Side-chain requirements of a minibinder for a flavin reductase domain

The chemical problem at this site was to meet several kinds of surface with one small fold. The target, a flavin reductase domain-containing FMN-binding protein from Actinomycetes, presented a strand edge with backbone groups available for hydrogen bonding, beside a helix that mixed nonpolar and positively charged side chains. A 74-residue minibinder was mutated against it, each mutant being compared with the best design so far, termed the template. All structures and changes in binding came from computation, and none was measured.

The target sequence was: MSDGAFNSLMASVDSPLVVVTTTAEDEQAGCLVGFHSQSGISPEHYCLWLSKANHTYRVGLRATHFAVHFLAREDLAMAERFGTLSGEDTDKFAGLDVETDETGVPLIRACPNRMVLERIAVLDDGSDHVCVTTRVLSAQARGTFEPLLLSDAAHLDAGHASEERAIQP

The starting binder, and first template, was: SERRRLIRRLARTLIDAIKAHPASDPSEYVVVPFKLSPTTEVKLRLHKGMTDEELERRARDLVNAFYDGPDDDQ

A model of the two together, with the target as the first chain:
């Protein structure tokens, strides 16, 4: 992979950071995600790309629902919690005030700008991430906010370290 | 075990899909849906040049991730 023009484009575009949470069989998981996008307007669809090295990907293969928490610039500590800790070795939810709705997905009270998603498909094209396509079931917003951006948190790109487990595409 | 049977079944499905790819189809790849459970389906995109060994590895990695870890029954 050339590092030149593609990397320059990605650095210039920047991306909002979100915390994705999910649950399966009473196990909670969550991670900081930079690869995500609206993918449909009517009905509202959303895509998440989850790293195959991430604990949240493994739980997500058994999950039917996800939540996306849009982080504000003041939420850097939340990004650090979900971006630098492995859920396999650390309970990222310990001490965190979470609630659940009828889907069971952990909803972080400190992150009021969030939505709940229902999985449509998991697409594995052979790369180091899978695409999870979803429809939006509900959303909550507390006015406008300044999103936390990938450039604001570049030191947290540990989620692209070679592996949380020895899984290769 | 149930995990090992699922790995074998997925690997066979992927290998058979590549072998069944028609010579007349110009596509470089095949998309194979596979149900890991009654509620979980993954659509795998396979390049038609993948070897059986690569397909078996792909099957093993996916099923091990679904069971939340590598199979330690070596």
């Amino acid at each position: 992979m050339s590092d030149g023009a593609f990397n320059s484009l990605m650095a210039s575009v920047d991306s909002p950071l979100v915390v994705v949470t999910t649950t399966a069989e009473d196990e909670q998981a969550g991670c900081l995600v930079g690869f995500h996008s609206q993918s449909g307007i009517s009905p509202e669809h959303y895509c998440l790309w989850l790293s195959k090295a991430n604990h949240t990907y493994r739980v997500g293969l058994r999950a039917t629902h996800f939540a996306v928490h849009f982080l504000a610039r003041e939420d850097l500590a939340m990004a650090e919690r979900f971006g630098t800790l492995s859920g396999e070795d650390t309970d990222k939810f310990a001490g965190l005030d979470v609630e659940t709705d009828e889907t069971g997905v952990p909803l972080i009270r400190a992150c009021p700008n969030r939505m709940v998603l229902e999985r449509i498909a998991v697409l594995d094209d052979g790369s180091d991430h899978v695409c999870v396509t979803t429809r939006v079931l509900s959303a909550q917003a507390r006015g406008t906010f300044e999103p936390l951006l990938l450039s604001d948190a570049a030191h947290l790109d540990a989620g692209h370290a070679s592996e949380e487990r020895a899984i290769q595409p | 075990s149930e995990r090992r049977r699922l790995i074998r079944r997925l690997a066979r499905t992927l290998i058979d899909a590549i072998k069944a790819h028609p010579a007349s189809d110009p596509s470089e790849y095949v998309v194979v849906p596979f149900k890991l459970s009654p509620t979980t389906e993954v659509k795998l995109r396979l390049h038609k040049g993948m070897t059986d060994e690569e397909l078996e590895r792909r099957a093993r990695d996916l099923v091990n991730a679904f069971y939340d870890g590598p199979d330690d029954d070596q």

In the starting model, the binder's second strand ran along the target's strand edge, with Lys43 and Arg45 pairing backbone to backbone with target Val122 and Asp124. The binder's second helix placed Leu62, Ala65 and Phe66 against the target helix spanning Tyr57 to Arg62. Both chains had an Arg58, and the binder's formed a salt bridge with target Asp124.

1. There was reason to expect that mutating alanine 65 to serine would make binding neither stronger nor weaker. Serine rested against target Tyr57 and Arg58 as alanine had, while binder Asp68 moved closer to that arginine. This helical position apparently had room for a small hydroxyl group. The template was kept.

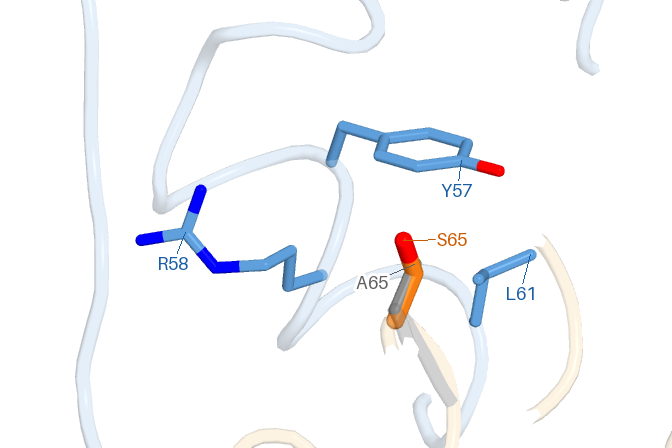
Alanine 65 (gray, the old side chain) to serine (orange, the new), with target Tyr57, Arg58 and Leu61 in blue. Only one of the repeated predictions is pictured each time, with dashes for its possible hydrogen bonds; some don't hold up in repeat predictions, and the text doesn't count them.

2. When threonine 39 was changed to glutamine and valine 42 to asparagine, predicted binding went down. The loop's backbone hydrogen bond from residue 39 to target Arg119 disappeared, and Gln39 only grazed target Thr64. On the strand, Val42 had packed against target Val122, whereas Asn42 hydrogen-bonded to Arg119. Binder Thr40 and Glu41 also engaged Arg119, but Thr40 lost its bond to the backbone of target Leu61. The new polar contacts seemed poor compensation, although neither mutation could be blamed alone. Both were discarded.

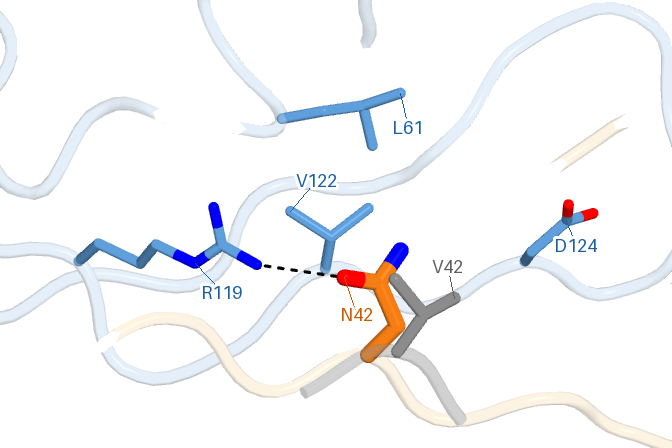
Valine 42 to asparagine, with target Leu61, Arg119, Val122 and Asp124.

3. In terms of predicted binding, aspartate 68 to glutamate was neither a gain nor a loss. Both acids, in the loop after the second helix, made only marginal contact with target Arg58. Binder Ala65 lost its packing on that arginine and binder Phe66 its backbone hydrogen bond to target Arg62, at no evident net cost. Aspartate was retained.

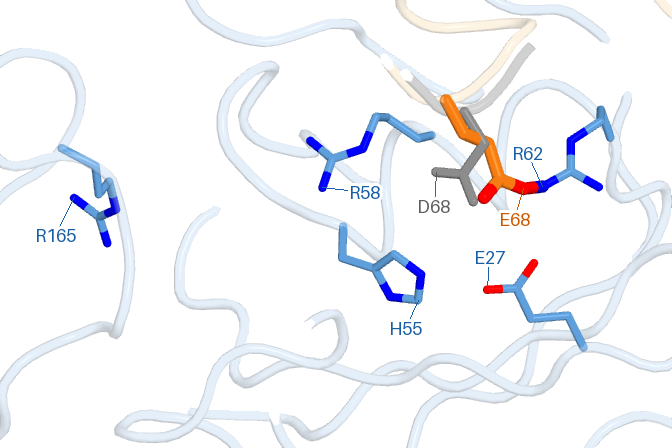
Aspartate 68 to glutamate, with target Glu27, His55, Arg58 and Arg62.

4. Judged against the template, the alanine 65 to glutamine mutant had a far looser modelled hold on the target. Glutamine packed on target Tyr57 and added a hydrogen bond to it, but gave up alanine's contact with target Arg58, against which binder Asp68 now rested. Since serine had been tolerated, the likely difficulty was size, with a long side chain hindering the close approach of the helices. Alanine was retained.

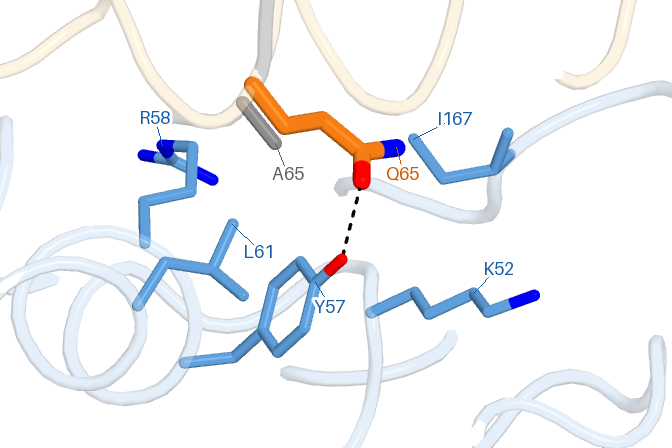
Alanine 65 to glutamine, with target Lys52, Tyr57, Arg58 and Leu61.

5. Mutating leucine 44 to methionine was expected to leave binding much as it was. This strand residue only brushed target Asp124 in either form, so exchanging one nonpolar side chain for another of similar size offered the target little that was new. The template stood.

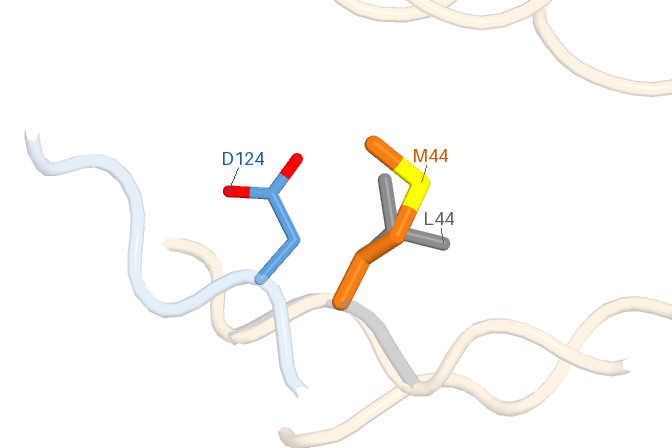
Leucine 44 to methionine, beside target Asp124.

6. With arginine 57 changed to glutamine and aspartate 68 to tryptophan, computed binding stayed put. Binder residue 57, in the second helix, had no persistent target contact in either form. Where aspartate had skimmed target Arg58, the large indole ring lay against target His55, Arg58, Val59 and Arg62. The contacts did not explain why this broader packing brought no net benefit, and neither mutation was kept.

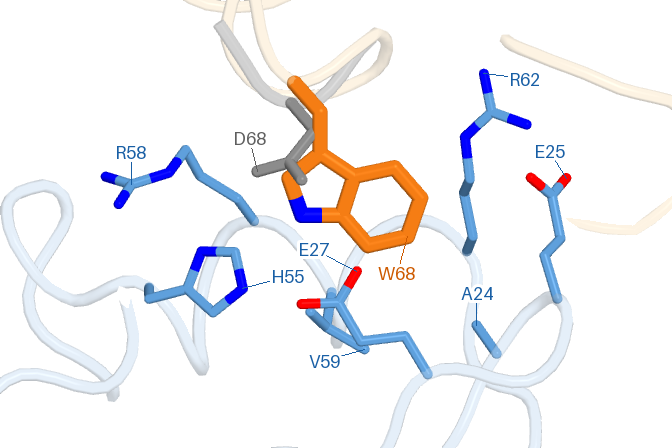
Aspartate 68 to tryptophan, with target Glu27, His55, Arg58, Val59 and Arg62.

7. For predicted binding, isoleucine 7 to glutamine was neither an advance nor a setback. The position lay in the binder's first helix, and neither side chain engaged the target consistently, which probably explained the indifference to polarity. Isoleucine remained.

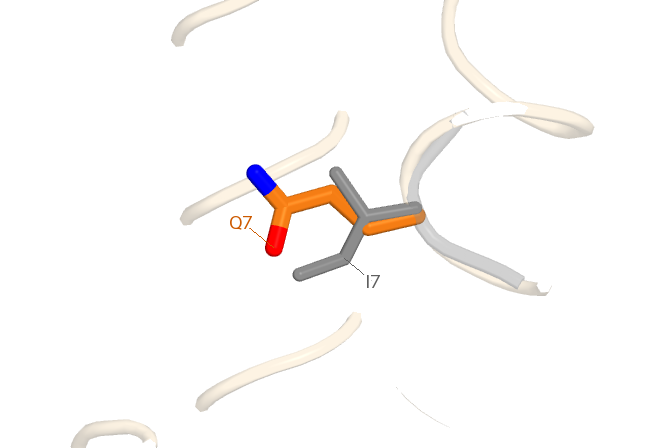
Isoleucine 7 to glutamine, with no target residue near enough to be drawn.

8. The mutant combining aspartate 68 to glycine and proline 70 to glutamate was predicted to hold the target neither more firmly nor more loosely than the template. Glycine, like aspartate, lay at the fringe of target Arg58, and residue 70 made no lasting contact before or after. In this combination the terminal loop appeared able to do without the Asp68 side chain. The template was unchanged.

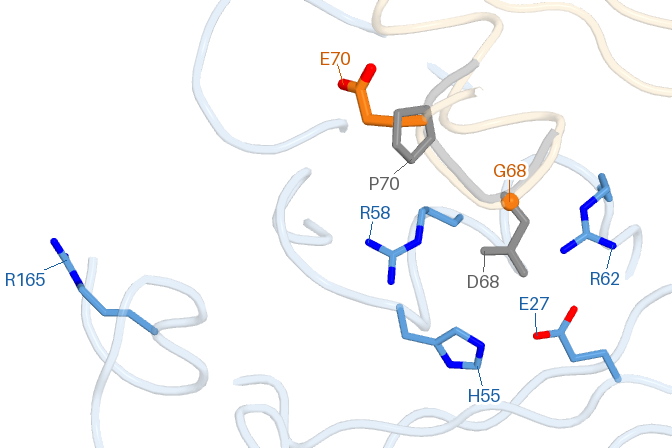
Aspartate 68 to glycine and proline 70 to glutamate, with target Glu27, His55, Arg58 and Arg62.

9. There were grounds to expect that histidine 21 to serine, together with threonine 39 to isoleucine, would make binding stronger. Loop residue 21 had no stable target contact in either form. Ile39 preserved threonine's backbone hydrogen bond to target Arg119, and binder Asp68 settled against target Arg58. Isoleucine kept threonine's β-branched shape while replacing its hydroxyl with hydrocarbon, which may have suited the edge of the interface, but the contacts gave no clear explanation and the two mutations were not separated. This mutant became the template.

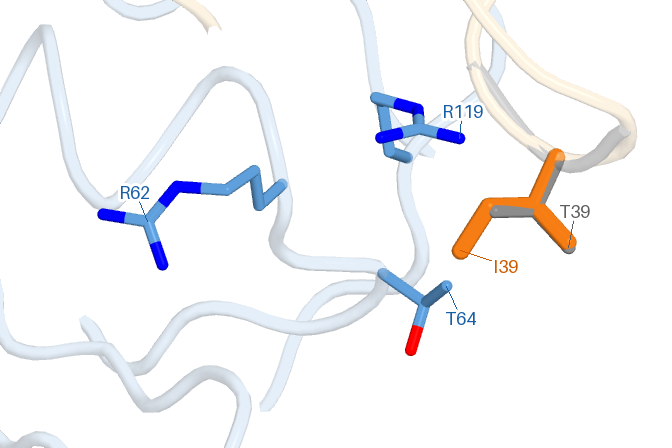
Threonine 39 to isoleucine, with target Arg62, Thr64 and Arg119.

10. On mutation of the binder's arginine 58 to glutamine, modelled binding fell. From the second helix, arginine had made both a salt bridge with target Asp124 and a hydrogen bond to its backbone. The shorter, neutral glutamine scarcely reached that residue, suggesting that charge, length or both were needed. Arginine was retained.

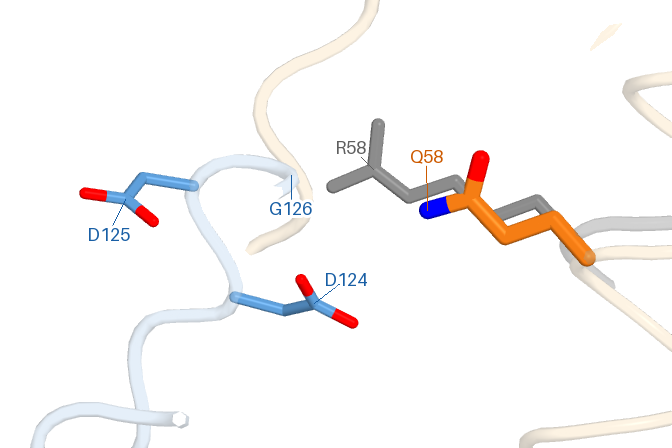
Binder arginine 58 to glutamine, with target Asp124, Asp125 and Gly126.

11. In terms of predicted binding, leucine 44 to phenylalanine combined with phenylalanine 66 to leucine was a large step backward. Phe44 packed on target Asp124, which leucine had only brushed. Leu66 still lay against target Leu61 and Arg62, but lacked Phe66's backbone hydrogen bond to Arg62, and binder Asp68 lost a salt bridge with the same arginine. New contacts from binder Ile39 to target Thr64 and binder Thr40 to target Arg119 did not compensate. A smaller residue at 66, crowding at 44, or both may have been responsible. Neither was kept.

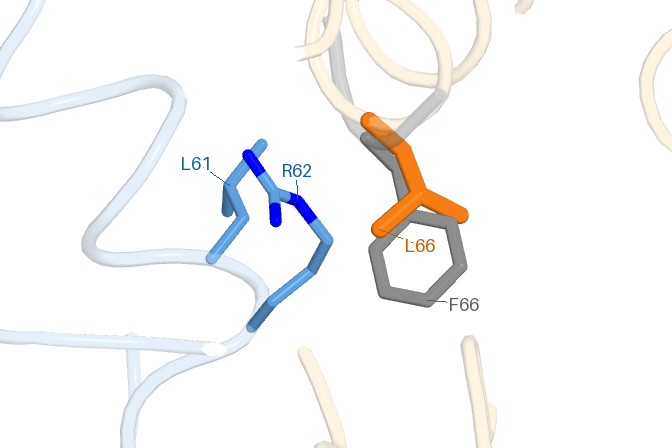
Phenylalanine 66 to leucine, with target Leu61 and Arg62.

12. Relative to the template, the leucine 62 to phenylalanine mutant had a much looser predicted hold. Leucine had packed from the second helix against target Leu61. With phenylalanine, no reliable bound arrangement emerged, so new contacts could not be assigned. A rigid, bulkier ring plausibly did not fit the space that leucine had filled, and leucine stayed.

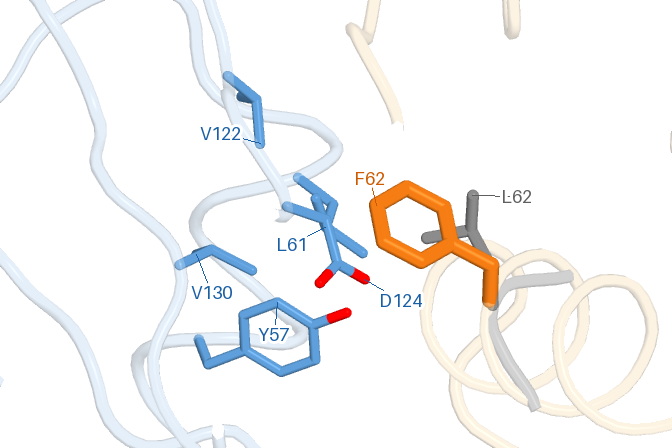
Leucine 62 to phenylalanine, with target Tyr57, Leu61, Val122 and Asp124.

13. There was reason to expect that arginine 45 to isoleucine would strengthen binding. Isoleucine kept both the backbone pairing with target Asp124 and the packing on target Asp125, while binder Asp68 lost its packing on target Arg58 and its salt bridge with target Arg62. The contacts thus did not account for the gain. Arg45 had formed no salt bridge despite its acidic neighbours, and a β-branched residue, well suited to strands, may have steadied the paired edge. The mutation was carried into the template.

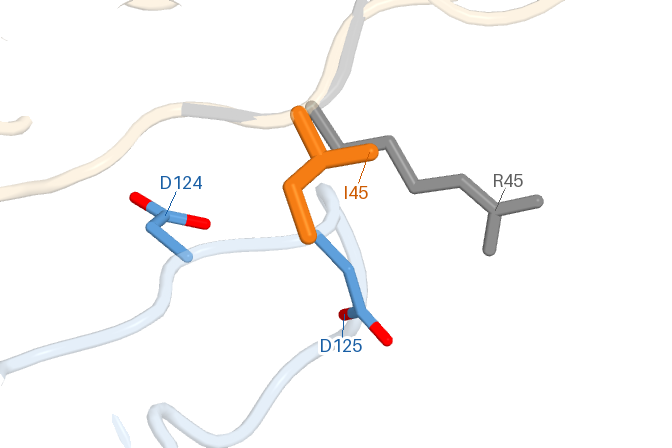
Arginine 45 to isoleucine, with target Asp124 and Asp125.

14. When leucine 6 was changed to alanine, predicted binding held level. Neither residue had a steady target contact from the first helix, and renewed packing of binder Asp68 on target Arg58 made no evident difference. The mutation was not adopted.

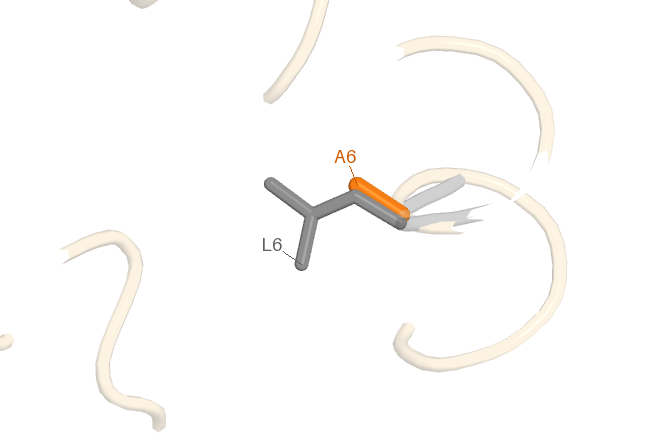
Leucine 6 to alanine, with no target residue close enough to appear.

15. In terms of computed binding, lysine 43 to methionine was neither better nor worse than the template. Methionine reproduced lysine's backbone hydrogen bonds to target Val122 and Asp124 and its packing on target Leu123. The position therefore seemed to work through its main chain and aliphatic length, with little need for charge. Lysine was left in place.

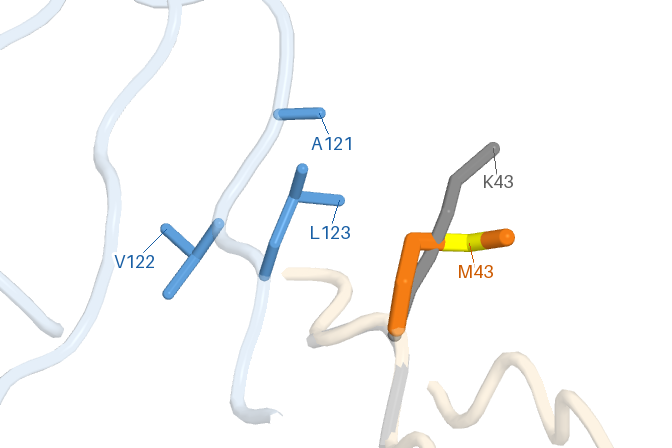
Lysine 43 to methionine, with target Ala121, Val122 and Leu123.

16. The mutant pairing leucine 6 to alanine with proline 26 to glycine had a modelled hold neither firmer nor looser than the template's. Neither the helix position nor the loop position engaged the target steadily, before or after. Binder Asp68 regained its salt bridge with target Arg62 without apparent benefit, and the template was kept.

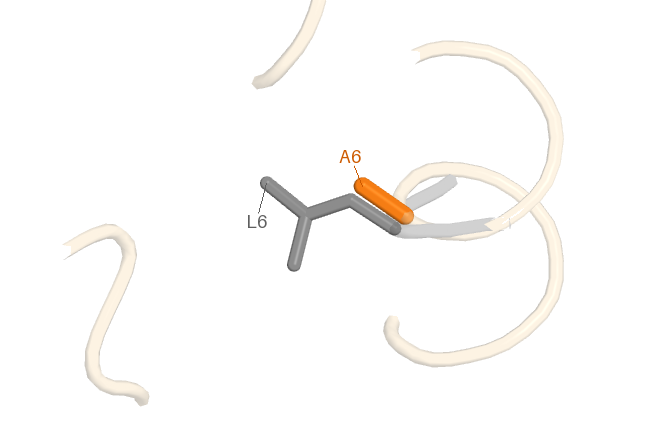
Leucine 6 to alanine, with no target residue within drawing distance.

17. Mutating both phenylalanine 66 and aspartate 68 to glutamine was expected to make binding far weaker. Gln66 lost the ring's packing on target Leu61 and Arg62, along with the backbone hydrogen bond, and only grazed Arg62. Asp68 had formed a salt bridge with target Arg58 while lying near the like-charged target Glu27, whereas Gln68 made only slight contact with Glu27 and Arg62. Binder Leu62 also came away from target Leu61, which binder Leu36 now touched, and binder Thr40 bonded to target Arg119. The earlier tolerance at 68 pointed to loss of Phe66 as the likelier cause, though this was not isolated. Both mutations were discarded.

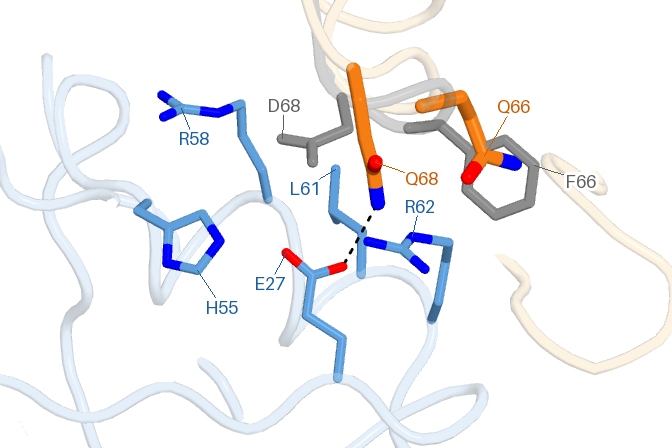
Phenylalanine 66 and aspartate 68 to glutamine, with target Glu27, Arg58, Leu61 and Arg62.

The best design overall was mutant 13, carrying histidine 21 to serine, threonine 39 to isoleucine and arginine 45 to isoleucine. It was predicted to bind better than the starting design, and its interface was modelled with confidence.

Its sequence was: SERRRLIRRLARTLIDAIKASPASDPSEYVVVPFKLSPITEVKLILHKGMTDEELERRARDLVNAFYDGPDDDQ

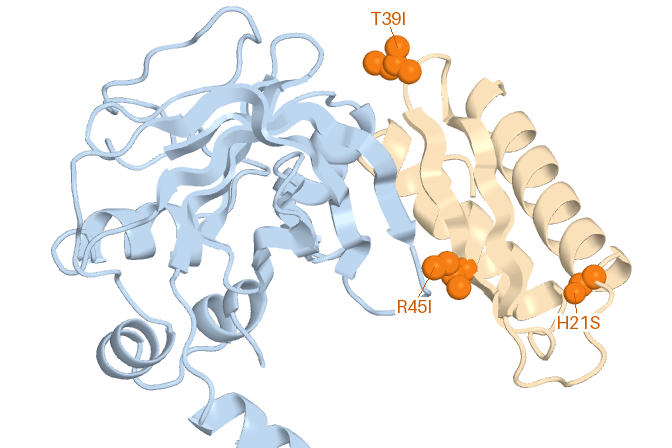
The final complex, with the target pale blue, the binder pale orange and the side chains differing from the start as orange spheres.

Taken together, the predictions favored a binder that paired a strand with target Val122 and Asp124 and seated a helix closely against target Leu61. On the strand, binder position 43 accepted lysine or methionine, and isoleucine was preferred to arginine at 45. The favored design also had Val42 against target Val122, Thr40 bonded to the backbone of target Leu61, and Ile39 bonded through its backbone to target Arg119, although the support for Val42 and Ile39 came only from double mutants.

On the helix, the predictions favored arginine at binder position 58 to reach target Asp124, leucine at 62, a small residue at 65 beside target Tyr57 and, less certainly, phenylalanine at 66 against target Leu61 and Arg62. Binder position 68 and the sampled first-helix positions were comparatively permissive. The changes to avoid were added bulk at 62 or 65, loss of the arginine at 58 and, probably, replacement of the nonpolar packing at 42 or 66 with polar amides.